Q: The target is an acyl carrier protein from Streptomycetaceae: MSQQTDLQSASLQESAVLVEVRAQTAKELGIDLDGVADDSVFKQLPGADSVRLLRIVAQIERVYEVEFEDEDIFDIQTPRQLAGLVLAQAGAEG

The starting binder is a nanobody, numbered sequentially along its chain: QVQLQESGGGLVQAGGSLRLSCAASGSKFIIREMGWYRQAPGKQREFVAISLGRRIIYAGSVKGRFTISRDNAKNTVYLQMNSLEPEDTAVYYCNVYLNGRDYWGQGTQVTVSA

Folding the sequences together gives this model.
């Protein structure tokens, strides 16, 4: 019971981060959440530009109280990759 | 509700410098995102520089020549423009992003002569 619950909680935390990244992306770009998949390429989404992408990253930093290095952000192309940075940073800070 | 007042534009020779200022009023909160855009005749408004929290980004065409800074106590953003070129000629607009909305100033003309 306890080990299975812990694993489900870890999966939900990753899932929750992905949902939040997709939601912030959809909100910033003015598109439906269903238009933002876990592996969508940010730069190819409708309305994407460098300022809007910065705003998405900044909101995620604010929500999870993390600060990403500029070099790490430069390499991010997908919601899954951004969620990975959140999980890595939150674990290191935690 | 947020009002923006730009100043510092003018005519300058190529190689010269100008400093733009923009003060935001009407907000009781510190504004996290302030920046500058510009619009040349016959072109669309384009990004120049933005300050968002600790993060600053510049358009590639101005990086190394322009410097954005801000005074949070006054909700004021500055743009130091050095090594100006004729292609920098444009109306420069102050921008604030607050509560999901963009606010714009009326613009200040910068003209760089050869």
């Amino acid at each position: 019971m306890s080990q299975q619950t812990d694993l489900q909680s870890a999966s939900l935390q990753e899932s929750a981060v992905l949902v939040e990244v997709r939601a912030q992306t959809a909100k910033e770009l003015g598109i439906d959440l269903d238009g933002v998949a876990d592996d969508s390429v940010f730069k190819q989404l409708p309305g994407a530009d460098s300022v809007r992408l910065l705003r998405i990253v900044a909101q995620i930093e604010r929500v999870y109280e993390v600060e990403f290095e500029d070099e790490d952000i430069f390499d991010i192309q997908t919601p899954r990759q951004l969620a990975g940075l959140v999980l890595a940073q939150a674990g290191a800070e935690g | 509700q947020v009002q923006l007042q730009e100043s510092g534009g003018g005519l300058v020779q190529a190689g010269g410098s100008l400093r733009l200022s923009c003060a935001a009023s009407g907000s009781k909160f510190i504004i996290r995102e302030m920046g500058w855009y510009r619009q040349a005749p016959g072109k669309q408004r384009e990004f120049v520089a933005i300050s968002l929290g600790r993060r600053i980004i510049y358009a590639g065409s101005v990086k190394g020549r322009f410097t954005i800074s801000r005074d949070n106590a006054k909700n004021t953003v500055y743009l130091q423009m050095n090594s100006l070129e004729p292609e920098d000629t444009a109306v420069y607009y102050c921008n604030v992003y607050l509560n999901g909305r963009d606010y714009w100033g009326q613009g200040t003309q910068v003209t760089v002569s050869a």

A: All structures and effects here are computed predictions, with no lab measurement behind them.

Q: The binder's Y97, in CDR3, hydrogen-bonds to target E28 and rests against target R55. Could Y97S cost the binder some of its grip?

A: Yes, the predicted grip loosens, and no reliable pose emerges. Serine keeps a hydroxyl but is probably too short to reach either partner. The starting design remains the template for further substitutions.

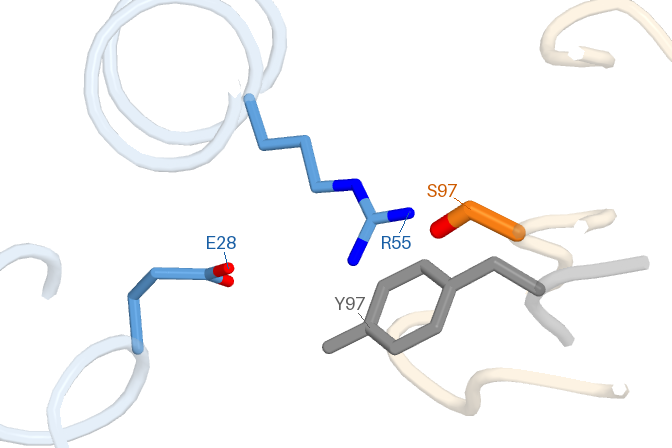
Y97S near target E28 and R55, with the old side chain gray, the new one orange and target residues blue. Dashes in these pictures mark polar contacts in a single prediction; the text follows the consensus of the predictions, so the two can differ.

Q: Rate Y97R, which replaces the same tyrosine, as a modification to binding.

A: Neutral, most likely, so the template stands. The modelled arginine loses the bond to E28 but still lies against target R55. Its long side chain may preserve enough contact to offset placing two positive charges together.

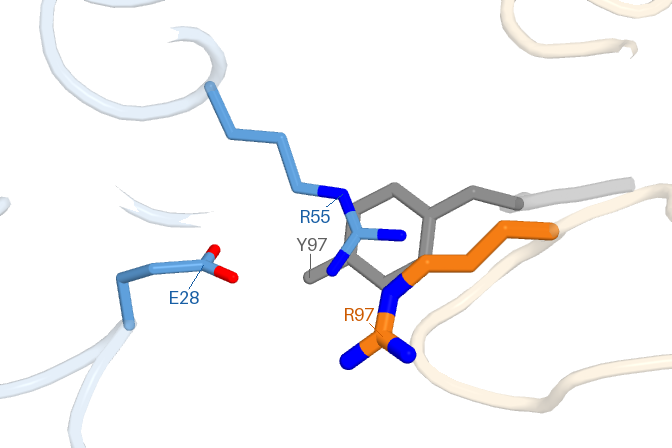
Y97R beside target E28 and R55.

Q: In CDR2, the binder's R54 lies against target E67 and forms a salt bridge with it. What happens to affinity with R54Y?

A: Predicted affinity falls, with no dependable pose, and the substitution is dropped. A bulky, neutral tyrosine may be a poor partner for this acidic loop.

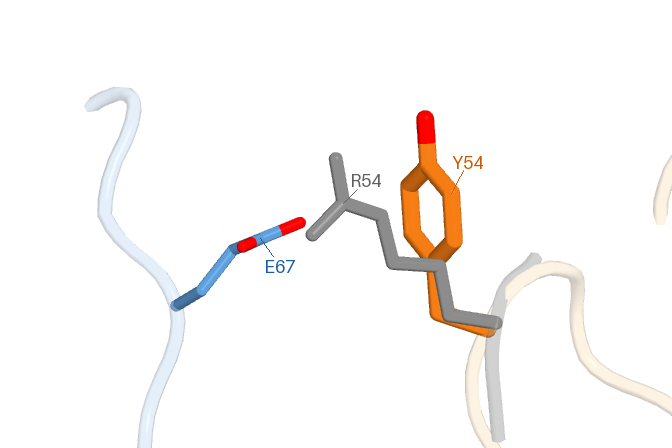
R54Y near target E67, overlaid on the earlier design's pose.

Q: Binder I50 touches target V51, R54 pairs with E67, and D102 pairs with target R55. The binder's own R55 contacts L54, forms salt bridges with E61 and D70, and hydrogen-bonds to the F68 backbone. Could I50M/R54N/R55G/D102A weaken the grip?

A: Yes, the predicted grip loosens and the binder's placement becomes uncertain, so none is kept. Removing several charge pairs at once is a plausible cause, but no single substitution can be blamed.

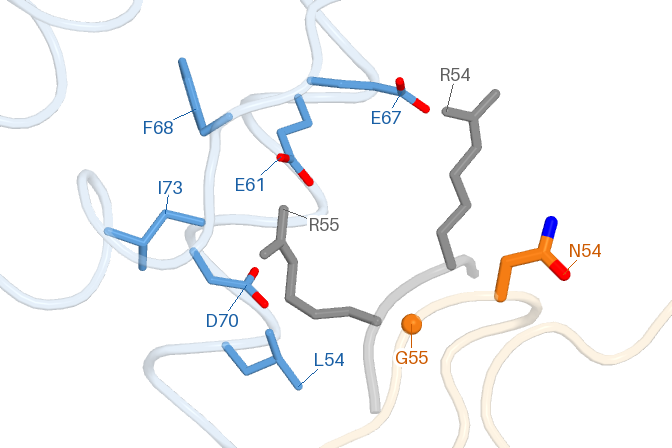
R55G and R54N overlaid on the earlier pose, with target L54, E61, E67, F68, D70 and I73.

Q: Back at binder Y97, with its contacts to target E28 and R55, how does Y97F rate?

A: Harmful, most likely, and no clear pose is predicted, so tyrosine stays. Phenylalanine lacks only the hydroxyl. Taken with serine and arginine, this suggests that the position needs both reach and a polar tip.

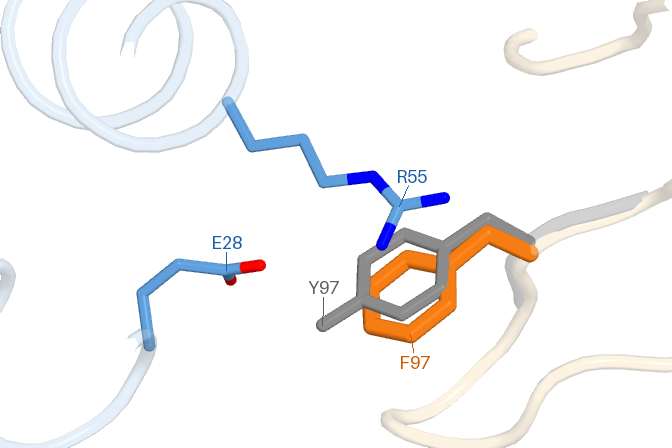
Y97F overlaid on the earlier pose, beside target E28 and R55.

Q: The binder's G53, in CDR2, makes no consistent contact with the target. What does G53D do to affinity?

A: Predicted affinity rises, and this design becomes the template. The aspartate only grazes target R62, too little to explain the gain with confidence. A negative charge near that arginine may help, as might a less flexible loop.

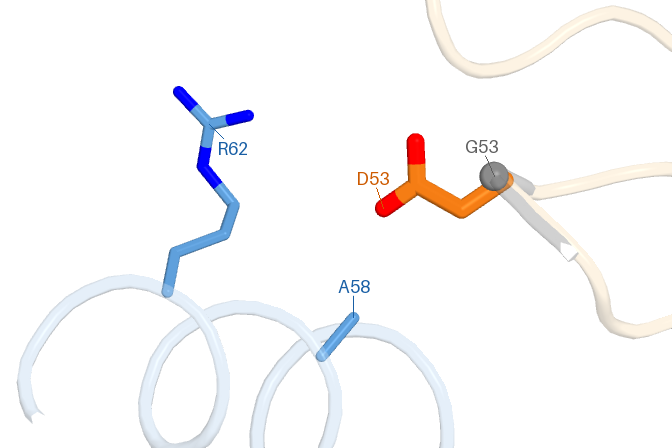
G53D near target A58 and R62.

Q: The binder's R55 touches target L54, pairs with E61 and D70, and bonds to the F68 backbone. Could R55H cost some grip?

A: No, the predicted grip tightens, and H55 joins D53 in the template. The salt bridges and backbone bond go, but histidine hydrogen-bonds to E61 and D70 while nestling against L54, E61 and I73. A compact ring with two polar nitrogens seems to suit this partly acidic, partly hydrophobic site.

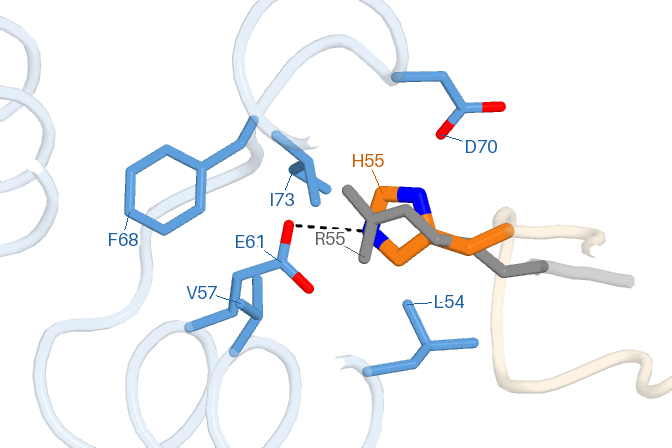
R55H among target L54, V57, E61, F68, D70 and I73.

Q: The binder's L52, in CDR2, sits against L54, R55 and A58 on a target helix. Rate L52I.

A: Harmful to predicted binding, most likely, so leucine stays. Isoleucine keeps L54 and R55 but loses A58. Branching closer to the backbone probably fits this surface less well.

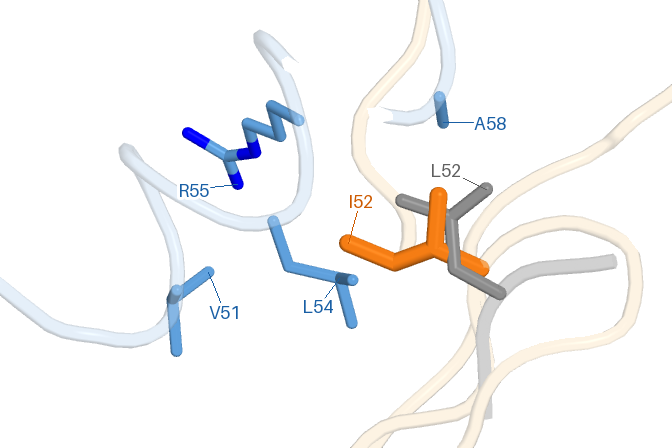
L52I with target V51, L54, R55 and A58.

Q: In the template, CDR2 residue I57 touches target S50, V51, L54 and F74. What happens to affinity with I57L?

A: Predicted affinity holds steady, and the template is unchanged. Leucine retains only S50 and V51, and binder I50 also loses touch with V51. Those lost contacts apparently contribute little.

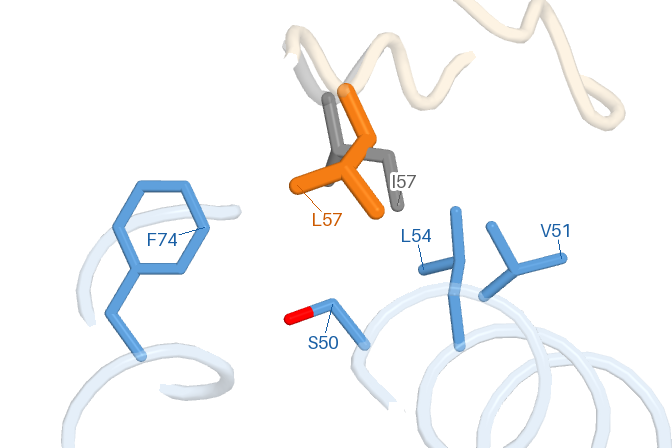
I57L with target S50, V51, L54 and F74.

Q: The binder's F29, in CDR1, has no lasting target contact. Could F29S loosen the grip?

A: No, the predicted grip stays as before, and the substitution is not carried forward. Serine makes no lasting contact either, consistent with a position outside the interface.

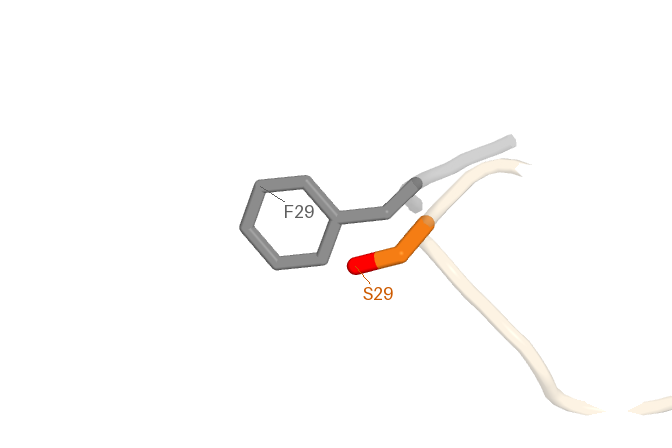
F29S, with no target residue close enough to be drawn.

Q: Binder H55 fits against target L54, E61 and I73 and hydrogen-bonds to E61 and D70. Rate H55N.

A: Very harmful, most likely, with no trustworthy pose predicted, so histidine stays. Asparagine can also form hydrogen bonds, but it probably lacks the reach and surface that let histidine or arginine engage both acids and L54.

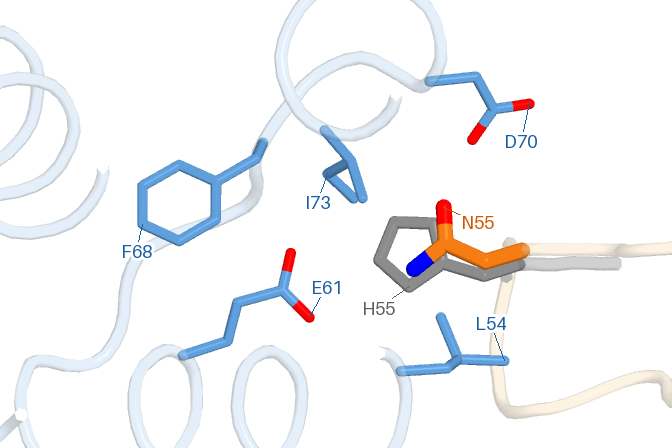
H55N with target L54, E61, F68, D70 and I73.

Q: What happens to affinity when L52M replaces the binder leucine lying on target L54, R55 and A58?

A: Predicted affinity falls, and the template keeps leucine. Methionine touches the same residues, so the contacts don't explain the loss. Its more flexible chain may cost more to hold in place.

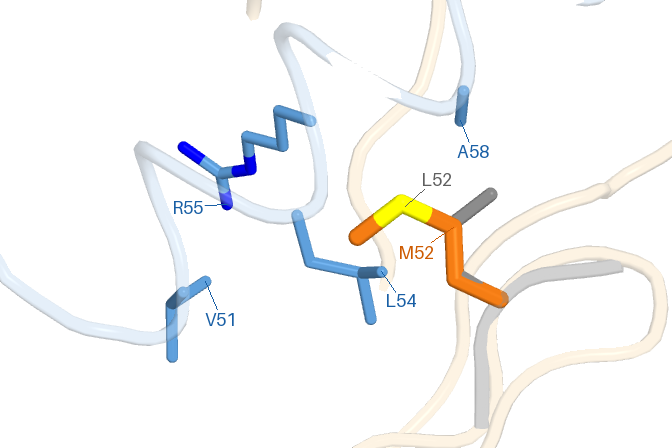
L52M with target V51, L54, R55 and A58.

Q: In CDR1, binder R32 lies against the like-charged target R62, and E33 forms a salt bridge with target R55, which Y97 also touches. Binder R54 now contacts E67, bonds to the F68 backbone and pairs with E69. Could R32Y/E33Y/R54Q/Y97I cost some grip?

A: Yes, the predicted grip loosens sharply, no settled pose remains, and the set is discarded. It removes salt bridges on both sides of the site and the polar tip at 97, though their shares cannot be separated.

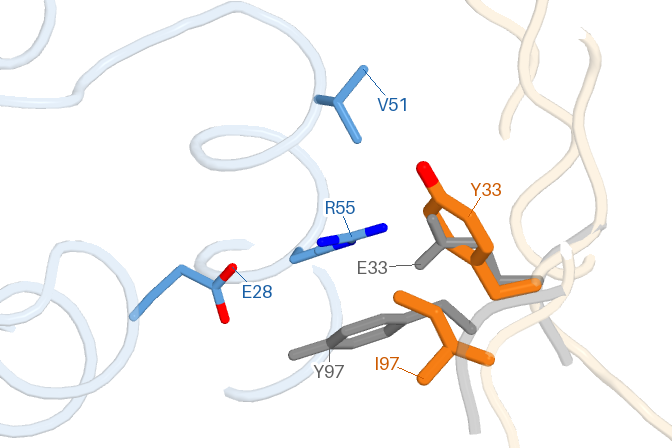
E33Y and Y97I overlaid on the earlier pose, with target E28, V51 and R55.

Q: Binder L52 covers target L54, R55 and A58, and binder R54 holds the E67 to E69 loop. Y97 leans on target R55, and D102 pairs with it. Rate L52A/R54P/Y97K/D102G.

A: Very harmful, most likely, with no convincing pose predicted, so the template stands. Alanine offers less hydrophobic surface, proline may distort CDR2, and target R55 loses an acidic partner while gaining a positive neighbour. Any of these could contribute.

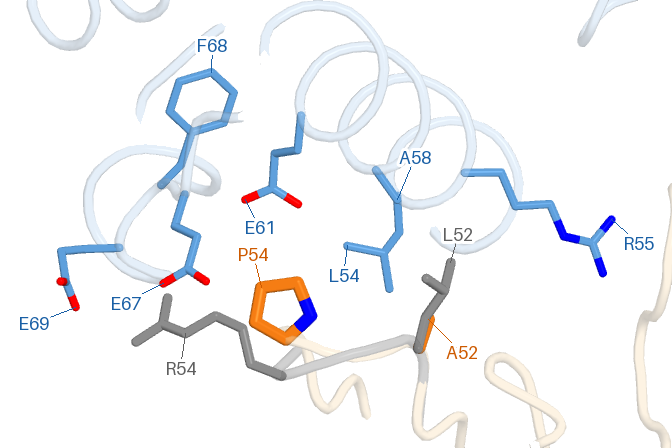
R54P and L52A overlaid on the earlier pose, with target L54, R55, A58, E61, E67, F68 and E69.

Q: Binder K28 has no regular target contact, R54 engages E67, F68 and E69, I56 brushes D70 and F74, and I57 touches S50, V51, L54 and F74. What does K28G/R54H/I56T/I57L do to affinity?

A: Predicted affinity rises, and the whole set enters the template. H54 gives up the E69 salt bridge, keeps the E67 contact and F68 backbone bond, and adds a hydrogen bond to E61. T56 makes a backbone hydrogen bond with D70, L57 touches S50 and V51, and G28 makes no steady contact. I57L alone was neutral, so the new hydrogen bonds are a plausible explanation, but no substitution can be credited individually.

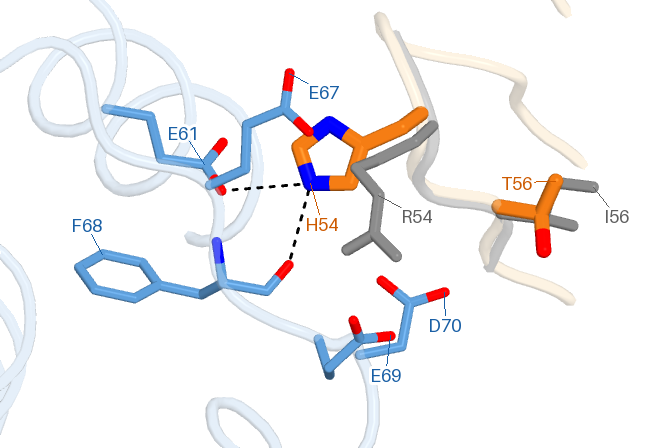
R54H and I56T with target E61, E67, F68, E69 and D70.

Q: Binder L52 still rests on target L54, R55 and A58. Could L52F cost some grip?

A: Yes, the predicted grip loosens, and leucine is retained. Phenylalanine reaches the same residues, so again the contacts give no explanation. With isoleucine and methionine also worse, leucine's particular shape seems to matter beyond its hydrophobicity.

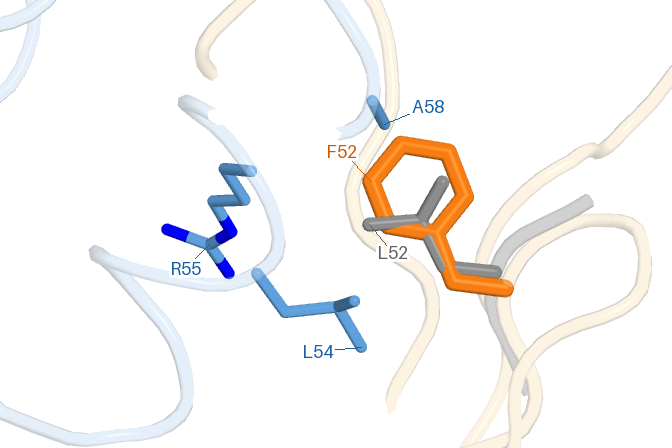
L52F with target L54, R55 and A58.

Q: Binder E33 lies along target R55 and forms a salt bridge with it. Rate E33I.

A: Very harmful to predicted binding, most likely, so glutamate stays. Isoleucine makes only glancing contact with the arginine and cannot balance its charge, which suggests that this pairing anchors the interface.

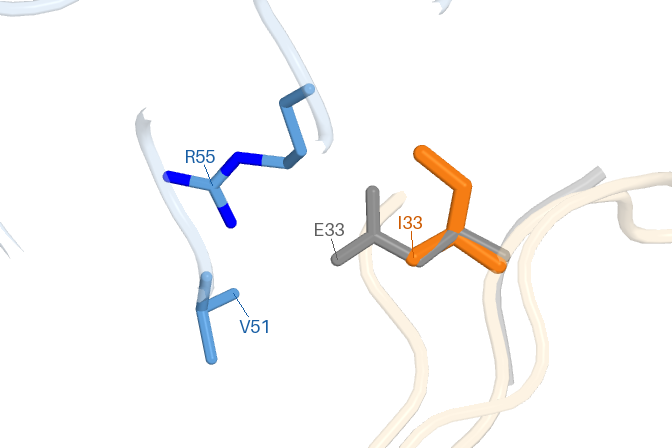
E33I with target V51 and R55.

Q: Which design is best overall?

A: The one carrying K28G/G53D/R54H/R55H/I56T/I57L. It is predicted to bind far better than the start, with a confidently modelled interface.

Its sequence is: QVQLQESGGGLVQAGGSLRLSCAASGSGFIIREMGWYRQAPGKQREFVAISLDHHTLYAGSVKGRFTISRDNAKNTVYLQMNSLEPEDTAVYYCNVYLNGRDYWGQGTQVTVSA

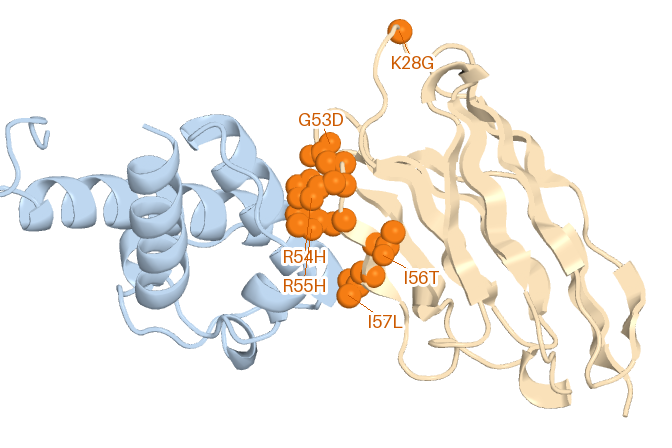
The final complex, with the target pale blue, the binder pale orange and side chains that differ from the start as orange spheres.

Q: What does this target want from a binder?

A: The predictions favor surrounding target R55 with acids at binder positions 33 and 102 and a long, polar-tipped side chain such as tyrosine at 97. The evidence is strong for E33, whereas D102 is only ever changed alongside other residues.

On the hydrophobic helical surface, they favor leucine at 52 against target L54, R55 and A58. Isoleucine or leucine serves at 57, near target S50 and V51, while framework F47 also covers V51.

At the acidic patch around target E61, E67 and D70, they favor well-placed hydrogen bonds, and arginine's charge is not essential. Histidine at 55 helps on its own, while H54 and T56 are supported only as part of a group. Aspartate at 53, near target R62, is also preferred over glycine.

They argue against isoleucine at 33, against isoleucine, methionine or phenylalanine at 52, against tyrosine at 54 and asparagine at 55, against serine or phenylalanine at 97, and against removing several charge pairs at once.